Researcher: The target is a peroxiredoxin from the TACK group, possibly a single domain of it: MAKVGIVLGTNELSKVLYAGMWAVISASMGDEVIVFATMDGVKAFLKENPDFKVTDEASKKVKESKEDVLSYYRKAKKTGKLKIYACSYASKLFGLEKGNYDDVVDDIVGITSFQMDLEGGQLLSVW

The starting binder is a nanobody: EVQLVESGGGLVQPGGSLTLSCAASGFTLSSYIVAWYRQAPGKKRELVAGINPYGIKIYMDSVKGRFTISRDNAKNSVYLQMNSLRAEDTAVYYCAAIRILGIDPPEITFYWGQGTLVTVSS

In silico complex, binder last:
């Protein structure tokens, strides 16, 4: 069992999917997974009107496929192995509180709390 | 029967290259996410690379630019091209196939290979 940290710093649809893939694969293998959504990445987890960018070719193909990119995160959470944090700085920047986020988001925390929880784990940054 | 079989491991010098193969039999790999994991002695297993059915690829940070994952649906196979190998890349490499079906909640089907050893030493 390992710890896997995923920093999600973008709401580009293909990259939200990319981070979700890593999360669901790792959680399915029994690893503890922490997703830290920061900057525009917090917008992917809004309860109402999730906001995704569709600018690259991969994002256009994902959109055409009608894949529910958040389903990866929901399934990973059902394993009991995934936590999703929203960055406190980014939340303040966009005027967002816990109630603005989808229920999949466990808490609003600072980067220091994320780093402490991850210590000794594998880190993936998705921007 | 359902199988994933890894091949292509071996002994290589630092800076060298290897291509790992993951071949599926008994099922069609094209609808699966395929991931490569590795485990070195005394270390925890780590996800190295993955590819989904749409061709979106993921890599651990330490292998970006050196490793390339690819899919060949006609051969029902996935490959990991490993270049600029380092001693730290020494591990048993495993192929996993993961299928996510449904929208909410998704169903996960999972298969796992037996591994192929990669040794990088002088």
């Amino acid at each position: 069992m390992a710890k896997v940290g995923i920093v999600l710093g973008t709401n580009e649809l293909s990259k939200v999917l990319y981070a979700g893939m890593w999360a669901v694969i790792s959680a399915s293998m029994g690893d503890e997974v922490i997703v830290f959504a920061t900057m525009d990445g917090v917008k992917a987890f809004l309860k109402e009107n999730p906001d995704f960018k569709v600018t690259d070719e991969a994002s256009k193909k994902v959109k055409e496929s009608k894949e529910d990119v958040l389903s990866y995160y929901r399934k990973a959470k059902k394993t009991g192995k995934l936590k999703i944090y929203a960055c406190s700085y980014a939340s303040k920047l966009f005027g967002l509180e816990k109630g603005n986020y989808d229920d999949v988001v466990d808490d609003i925390v600072g980067i220091t709390s994320f780093q402490m929880d991850l210590e000794g784990g594998q880190l993936l940054s998705v921007w | 029967e359902v199988q994933l079989v890894e091949s292509g491991g071996g002994l290589v010098q630092p800076g060298g290259s290897l291509t790992l193969s993951c071949a599926a039999s008994g099922f069609t790999l094209s609808s699966y996410i395929v991931a490569w994991y590795r485990q070195a002695p005394g270390k925890k297993r780590e996800l190295v690379a993955g590819i989904n059915p749409y061709g979106i690829k993921i890599y651990m940070d330490s292998v970006k630019g050196r490793f390339t994952i690819s899919r060949d649906n006609a051969k029902n196979s996935v490959y990991l091209q490993m270049n600029s190998l380092r001693a730290e890349d020494t591990a048993v490499y495993y192929c996993a196939a993961i299928r996510i079906l449904g929208i909410d909640p998704p169903e996960i089907t999972f298969y796992w290979g037996q591994g192929t050893l990669v040794t990088v030493s002088s």

How does it sit?

Modeller: Its framework and CDR1 cover a target helix bearing Met21, Trp22, Ile25 and Met29. CDR2 lies by the target's Leu17, Tyr18 and Glu67, while CDR3 reaches its Tyr72 and Lys75. Numbering is sequential along each chain, with no antibody scheme. Every structure and binding verdict here comes from computation, not experiment.

Researcher: What happens with asparagine 52 to tyrosine in CDR2, plus isoleucine 108 to glutamine in CDR3?

Modeller: The pair is predicted to destabilize the complex greatly. Asn52 rests against the target's Met21 and Ile108 grazes its Ser28, but the candidate cannot be placed reliably. Tyrosine may be too bulky, though neither change is isolated.

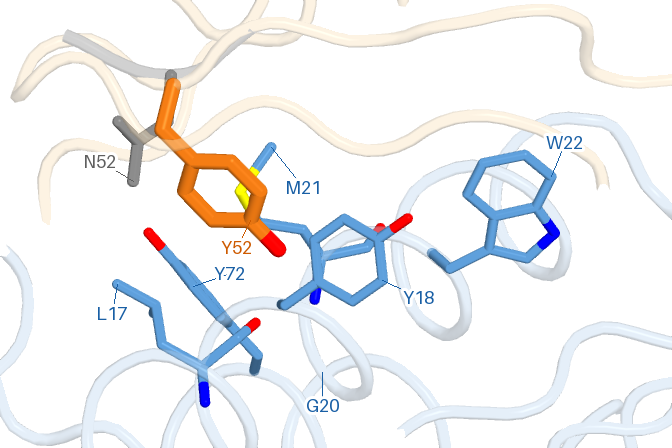
Asparagine 52 to tyrosine, overlaid on the parent's pose near target Tyr18, Met21 and Tyr72, with the old side chain gray, the new orange and target residues blue. Here and below, any dashes link polar atoms that lie close in one sampled model; only those that persist from model to model count as bonds in the text.

Researcher: And glycine 50 to isoleucine in CDR2?

Modeller: Destabilization is predicted. Gly50 only brushes the target's Met21, and a branched side chain may not fit there. The candidate's pose is too uncertain to confirm that.

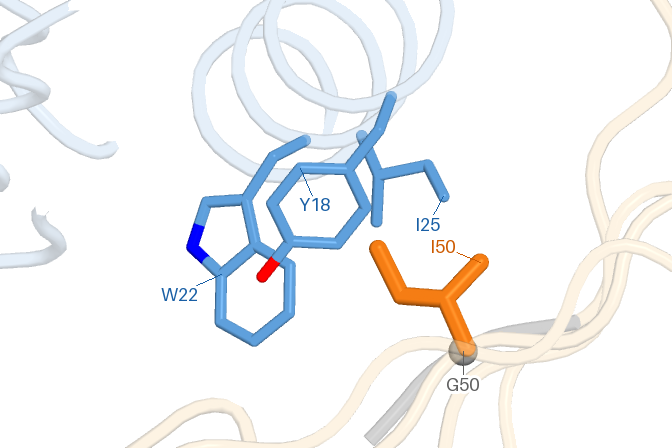
Glycine 50 to isoleucine, near target Tyr18, Trp22 and Ile25.

Researcher: What about asparagine 52 to tyrosine with proline 105 to methionine in CDR3?

Modeller: This is predicted to destabilize the complex severely. Pro105 has no lasting target contact to lose, and again no dependable pose emerges. Suspicion falls on the shared tyrosine, without proof.

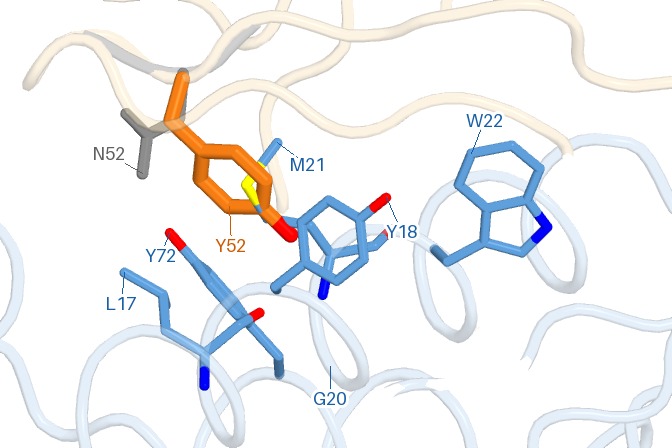
Asparagine 52 to tyrosine, overlaid on the parent's pose beside target Leu17, Met21 and Tyr72.

Researcher: Isoleucine 98 to valine with proline 105 to aspartate, both in CDR3?

Modeller: Together they are predicted to stabilize the complex greatly, and this becomes the parent sequence. Residue 98 moves from the target's Ile25 to its Ser28, while Asp105 gains a backbone hydrogen bond to target Lys78. The binder's Arg99 adds another to target Lys75, although Ile100 leaves target Val24. The loop may settle better, but neither change can take the credit alone.

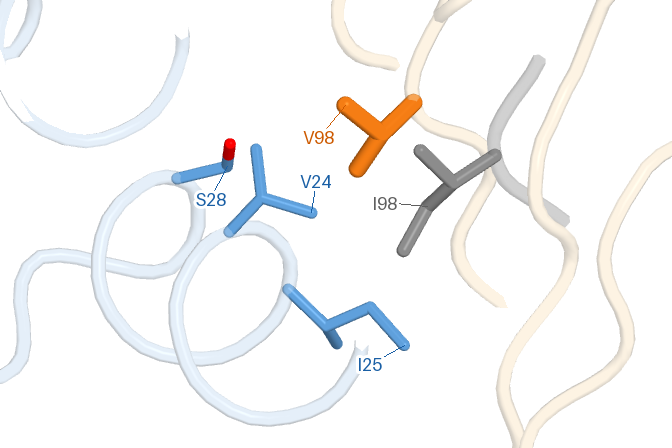
Isoleucine 98 to valine, near target Val24, Ile25 and Ser28.

Researcher: How does valine 98 to threonine fare?

Modeller: It is predicted to destabilize the complex. Valine sits against the target's Ser28, whereas threonine only skims Ser28 and Lys75. The two are similar in shape, so replacing a methyl with a hydroxyl probably costs nonpolar packing.

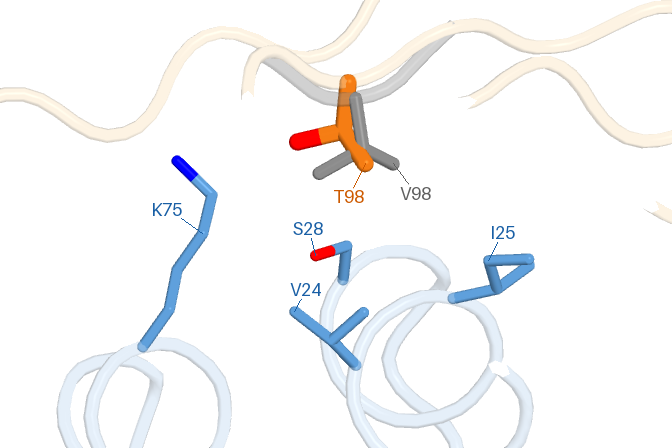
Valine 98 to threonine, near target Ser28 and Lys75.

Researcher: And asparagine 52 to glutamate?

Modeller: The prediction is a less stable complex. In the parent, Asn52 touches the target's Met21 and hydrogen bonds to its Tyr72. Glutamate lies against target Tyr18 instead, and the binder's Tyr59 loses its backbone bond to that residue. The longer, charged side chain seems to unsettle its neighbours.

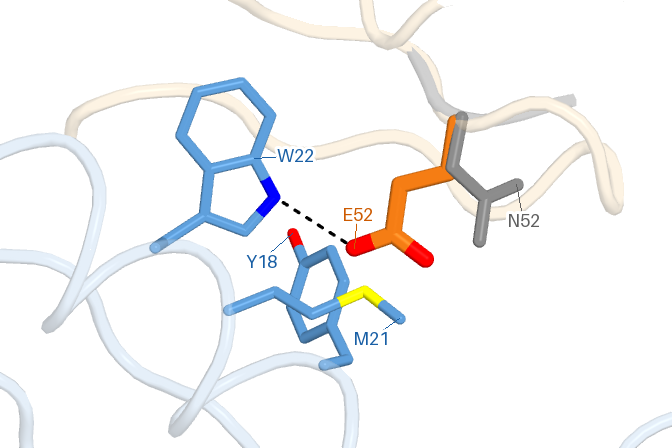
Asparagine 52 to glutamate, with the parent overlaid on the new pose, near target Tyr18, Met21 and Trp22.

Researcher: What does threonine 109 to serine do in CDR3?

Modeller: It is predicted to stabilize the complex and joins the parent sequence. Threonine has no consistent target contact, but serine hydrogen bonds to the target's Lys75. That lysine also gains a salt bridge from the binder's Asp104, while losing contact with Ile108. Dropping the methyl may let these polar groups gather around its charge.

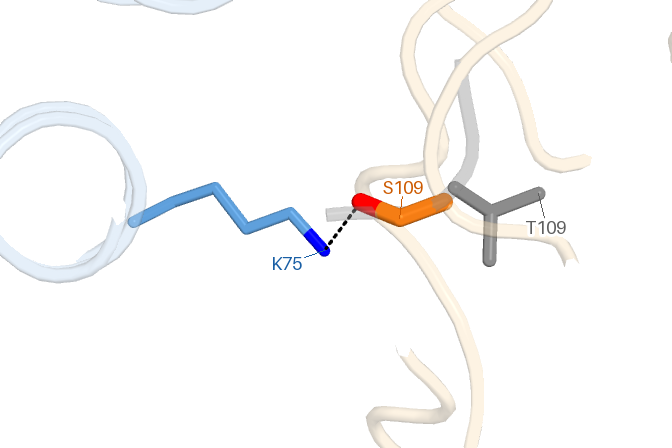
Threonine 109 to serine, beside target Lys75.

Researcher: Asparagine 52 to aspartate?

Modeller: Strong destabilization is predicted. Aspartate keeps the contacts with target Met21 and Tyr72, but loses the hydrogen bond that Asn52 now makes to target Glu67, and the pose shifts. An amide can donate a hydrogen bond to glutamate, whereas a carboxylate of the same size probably repels it.

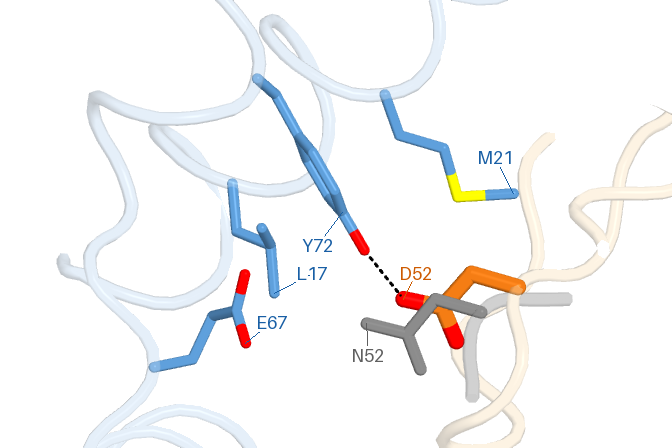
Asparagine 52 to aspartate, near target Met21, Glu67 and Tyr72.

Researcher: In CDR1, what about isoleucine 33 to phenylalanine?

Modeller: That is predicted to destabilize the complex sharply. Isoleucine touches the target's Ile25 and Tyr72. The ring keeps Ile25 and reaches Tyr18, Met21 and Trp22, but leaves Tyr72, and the binder's Val98 slips from target Ser28 to Ile25. The added bulk may disturb the surrounding fit despite touching more of the target.

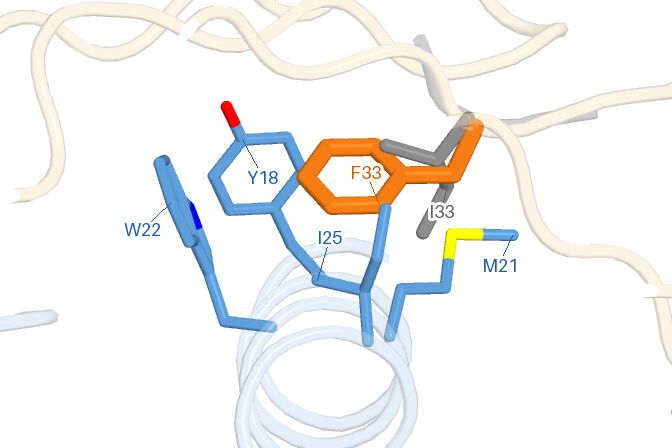
Isoleucine 33 to phenylalanine, with the parent overlaid on the new pose, near target Tyr18, Met21, Trp22 and Ile25.

Researcher: Isoleucine 100 to leucine in CDR3?

Modeller: The complex is predicted to lose stability. Leucine retains the target's Tyr72 and Lys75 and adds Val24, but the binder's Asp104 loses its salt bridges to target Lys75 and Lys78. Different branching may nudge the loop away from those charges.

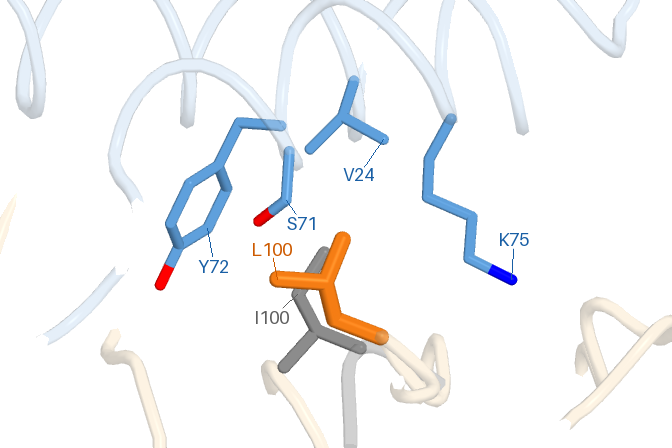
Isoleucine 100 to leucine, near target Val24, Tyr72 and Lys75.

Researcher: And tyrosine 54 to lysine in CDR2?

Modeller: A large destabilization is predicted. Tyrosine spans the target's Ser65 and Glu67, while lysine touches only Glu67 and forms no salt bridge. The ring's broad surface seems more useful here than an opposite charge. The binder's Asp104 also loses both salt bridges, which the local contacts don't explain.

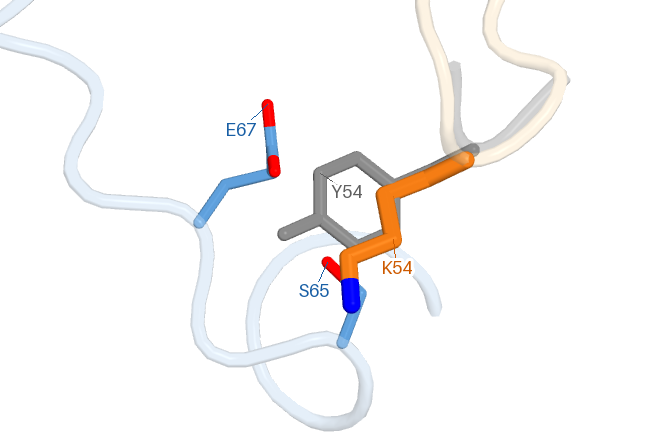
Tyrosine 54 to lysine, beside target Ser65 and Glu67.

Researcher: What comes of valine 98 to asparagine?

Modeller: It is predicted to destabilize the complex greatly. Packing against the target's Ser28 gives way to a hydrogen bond, and losses elsewhere include the links from Asn52 to target Glu67 and from Asp104 to target Lys75. As with threonine, a polar group may not repay the cost of shedding water here.

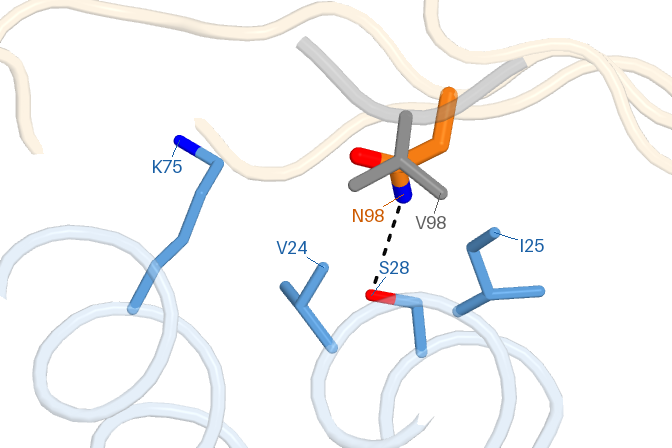
Valine 98 to asparagine, near target Val24, Ile25 and Ser28.

Researcher: Isoleucine 56 to phenylalanine in CDR2?

Modeller: Stabilization is predicted, so the parent sequence takes this change. Isoleucine meets the target's Leu17, Met21 and Val62. Phenylalanine keeps those and extends to Ser14 and Tyr18, probably filling this largely hydrophobic patch more completely.

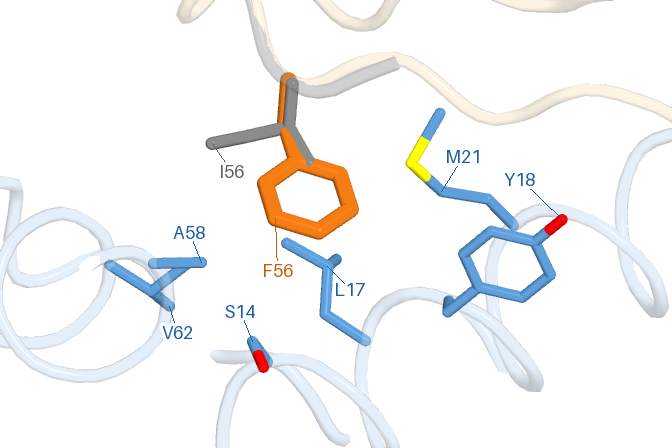
Isoleucine 56 to phenylalanine, among target Ser14, Leu17, Tyr18, Met21 and Val62.

Researcher: And phenylalanine 56 to valine?

Modeller: This candidate is predicted to destabilize the complex. Valine holds the target's Leu17 and Met21 but appears too short to reach its Ser14, Tyr18 and Val62.

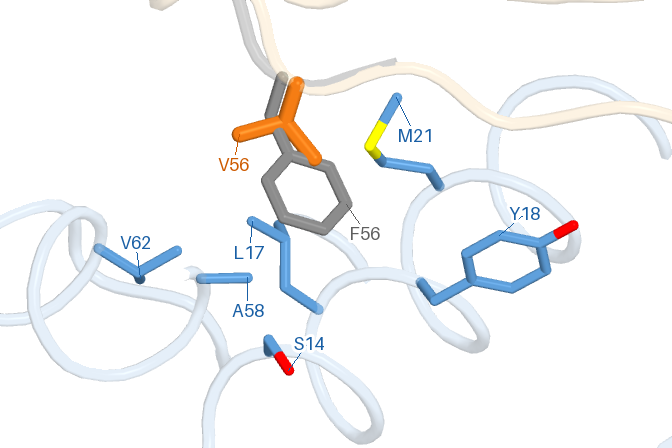
Phenylalanine 56 to valine, near target Leu17, Met21 and Val62.

Researcher: Suppose phenylalanine 56 to valine comes with lysine 57 to threonine next door?

Modeller: Again the prediction is destabilization. Valine gives up the same contacts, and residue 57 only grazes the target's Tyr18 as either lysine or threonine.

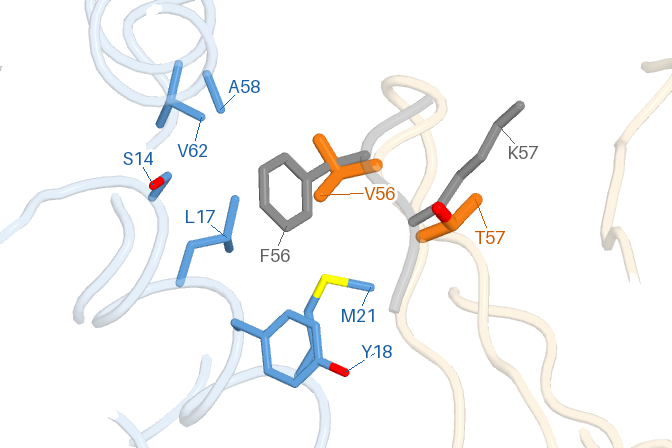
Phenylalanine 56 to valine with lysine 57 to threonine, near target Leu17, Tyr18 and Met21.

Researcher: Or phenylalanine 56 to valine with lysine 57 to arginine?

Modeller: That too is predicted to destabilize the complex. Arginine preserves the charge but hardly engages the target's Tyr18, just like lysine. Since valine alone fares similarly, the missing ring probably explains both paired candidates.

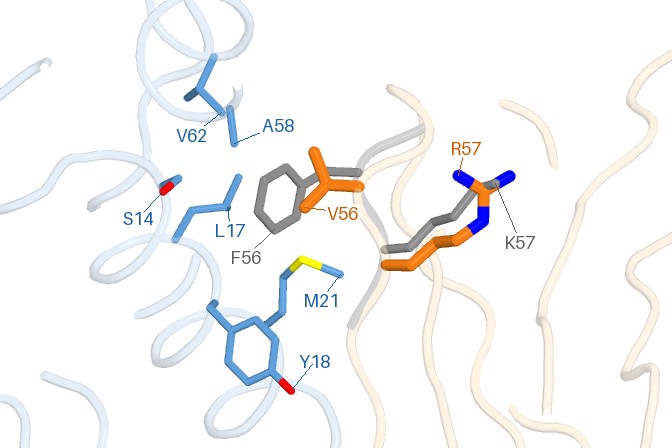
Phenylalanine 56 to valine with lysine 57 to arginine, near target Leu17, Tyr18 and Met21.

Researcher: What about alanine 35 to leucine in CDR1, with asparagine 52 to proline?

Modeller: Severe destabilization is predicted, and the candidate has no trustworthy placement. In the parent, Ala35 lies against the target's Ile25, and Asn52 bonds to its Glu67 and Tyr72. Leucine could crowd the helix and proline cannot make those bonds, but their effects can't be separated.

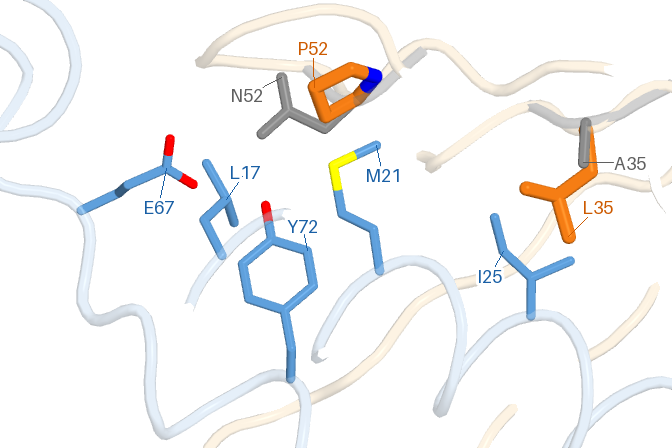
Asparagine 52 to proline and alanine 35 to leucine, overlaid on the parent's pose near target Met21, Ile25, Glu67 and Tyr72.

Researcher: And valine 98 back to isoleucine?

Modeller: Predicted stability is essentially unchanged, and the parent sequence keeps valine. Isoleucine maintains contact with the target's Ser28 and adds Ile25, so either side chain seems to fit. This hints that aspartate 105 matters more in the earlier pair, although the surrounding sequence now differs.

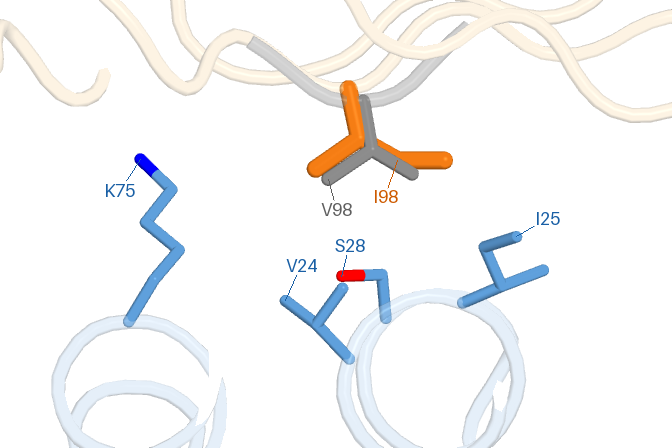
Valine 98 to isoleucine, near target Val24, Ile25 and Ser28.

Researcher: Which candidate ranks highest overall?

Modeller: The one combining isoleucine 56 to phenylalanine, isoleucine 98 to valine, proline 105 to aspartate and threonine 109 to serine. It is predicted to form a far more stable complex than the start, and its sequence is: EVQLVESGGGLVQPGGSLTLSCAASGFTLSSYIVAWYRQAPGKKRELVAGINPYGFKIYMDSVKGRFTISRDNAKNSVYLQMNSLRAEDTAVYYCAAVRILGIDDPEISFYWGQGTLVTVSS

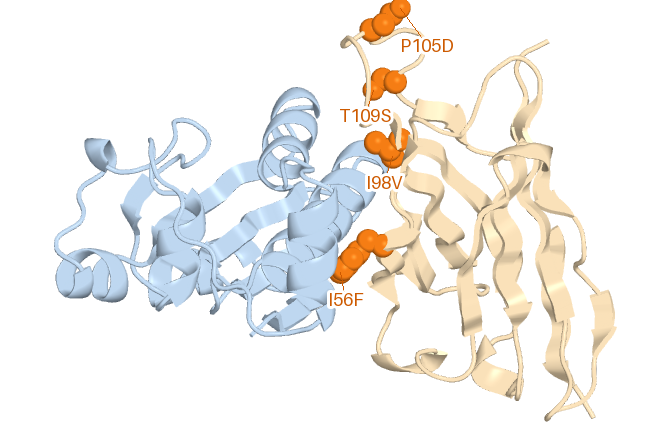
The whole final complex, with the target pale blue, the binder pale orange and side chains that differ from the start as orange spheres.

Researcher: What does this target want from a binder?

Modeller: The predictions favor a hydrophobic core with well-placed polar groups around it. The binder's Ile33, Ala35, Tyr37, Leu47, Ile58, Phe110 and Trp112 cover the target helix from Tyr18 to Met29, and its Arg45 pairs with target Asp31.

In CDR2, they favor a large aromatic at 56 for the patch around target Leu17 and Val62, tyrosine at 54, and asparagine at 52 to bond with target Glu67 and Tyr72. In CDR3, they favor valine or isoleucine at 98, isoleucine at 100, and Asp104 and Ser109 facing the target's Lys75, with Asp104 also reaching Lys78. Asp105 may help indirectly, through loop shape.

They argue against acidic residues at 52, and probably tyrosine or proline there too. They also disfavor polar residues at 98, smaller ones at 56, lysine at 54, and added bulk at 33 or 50.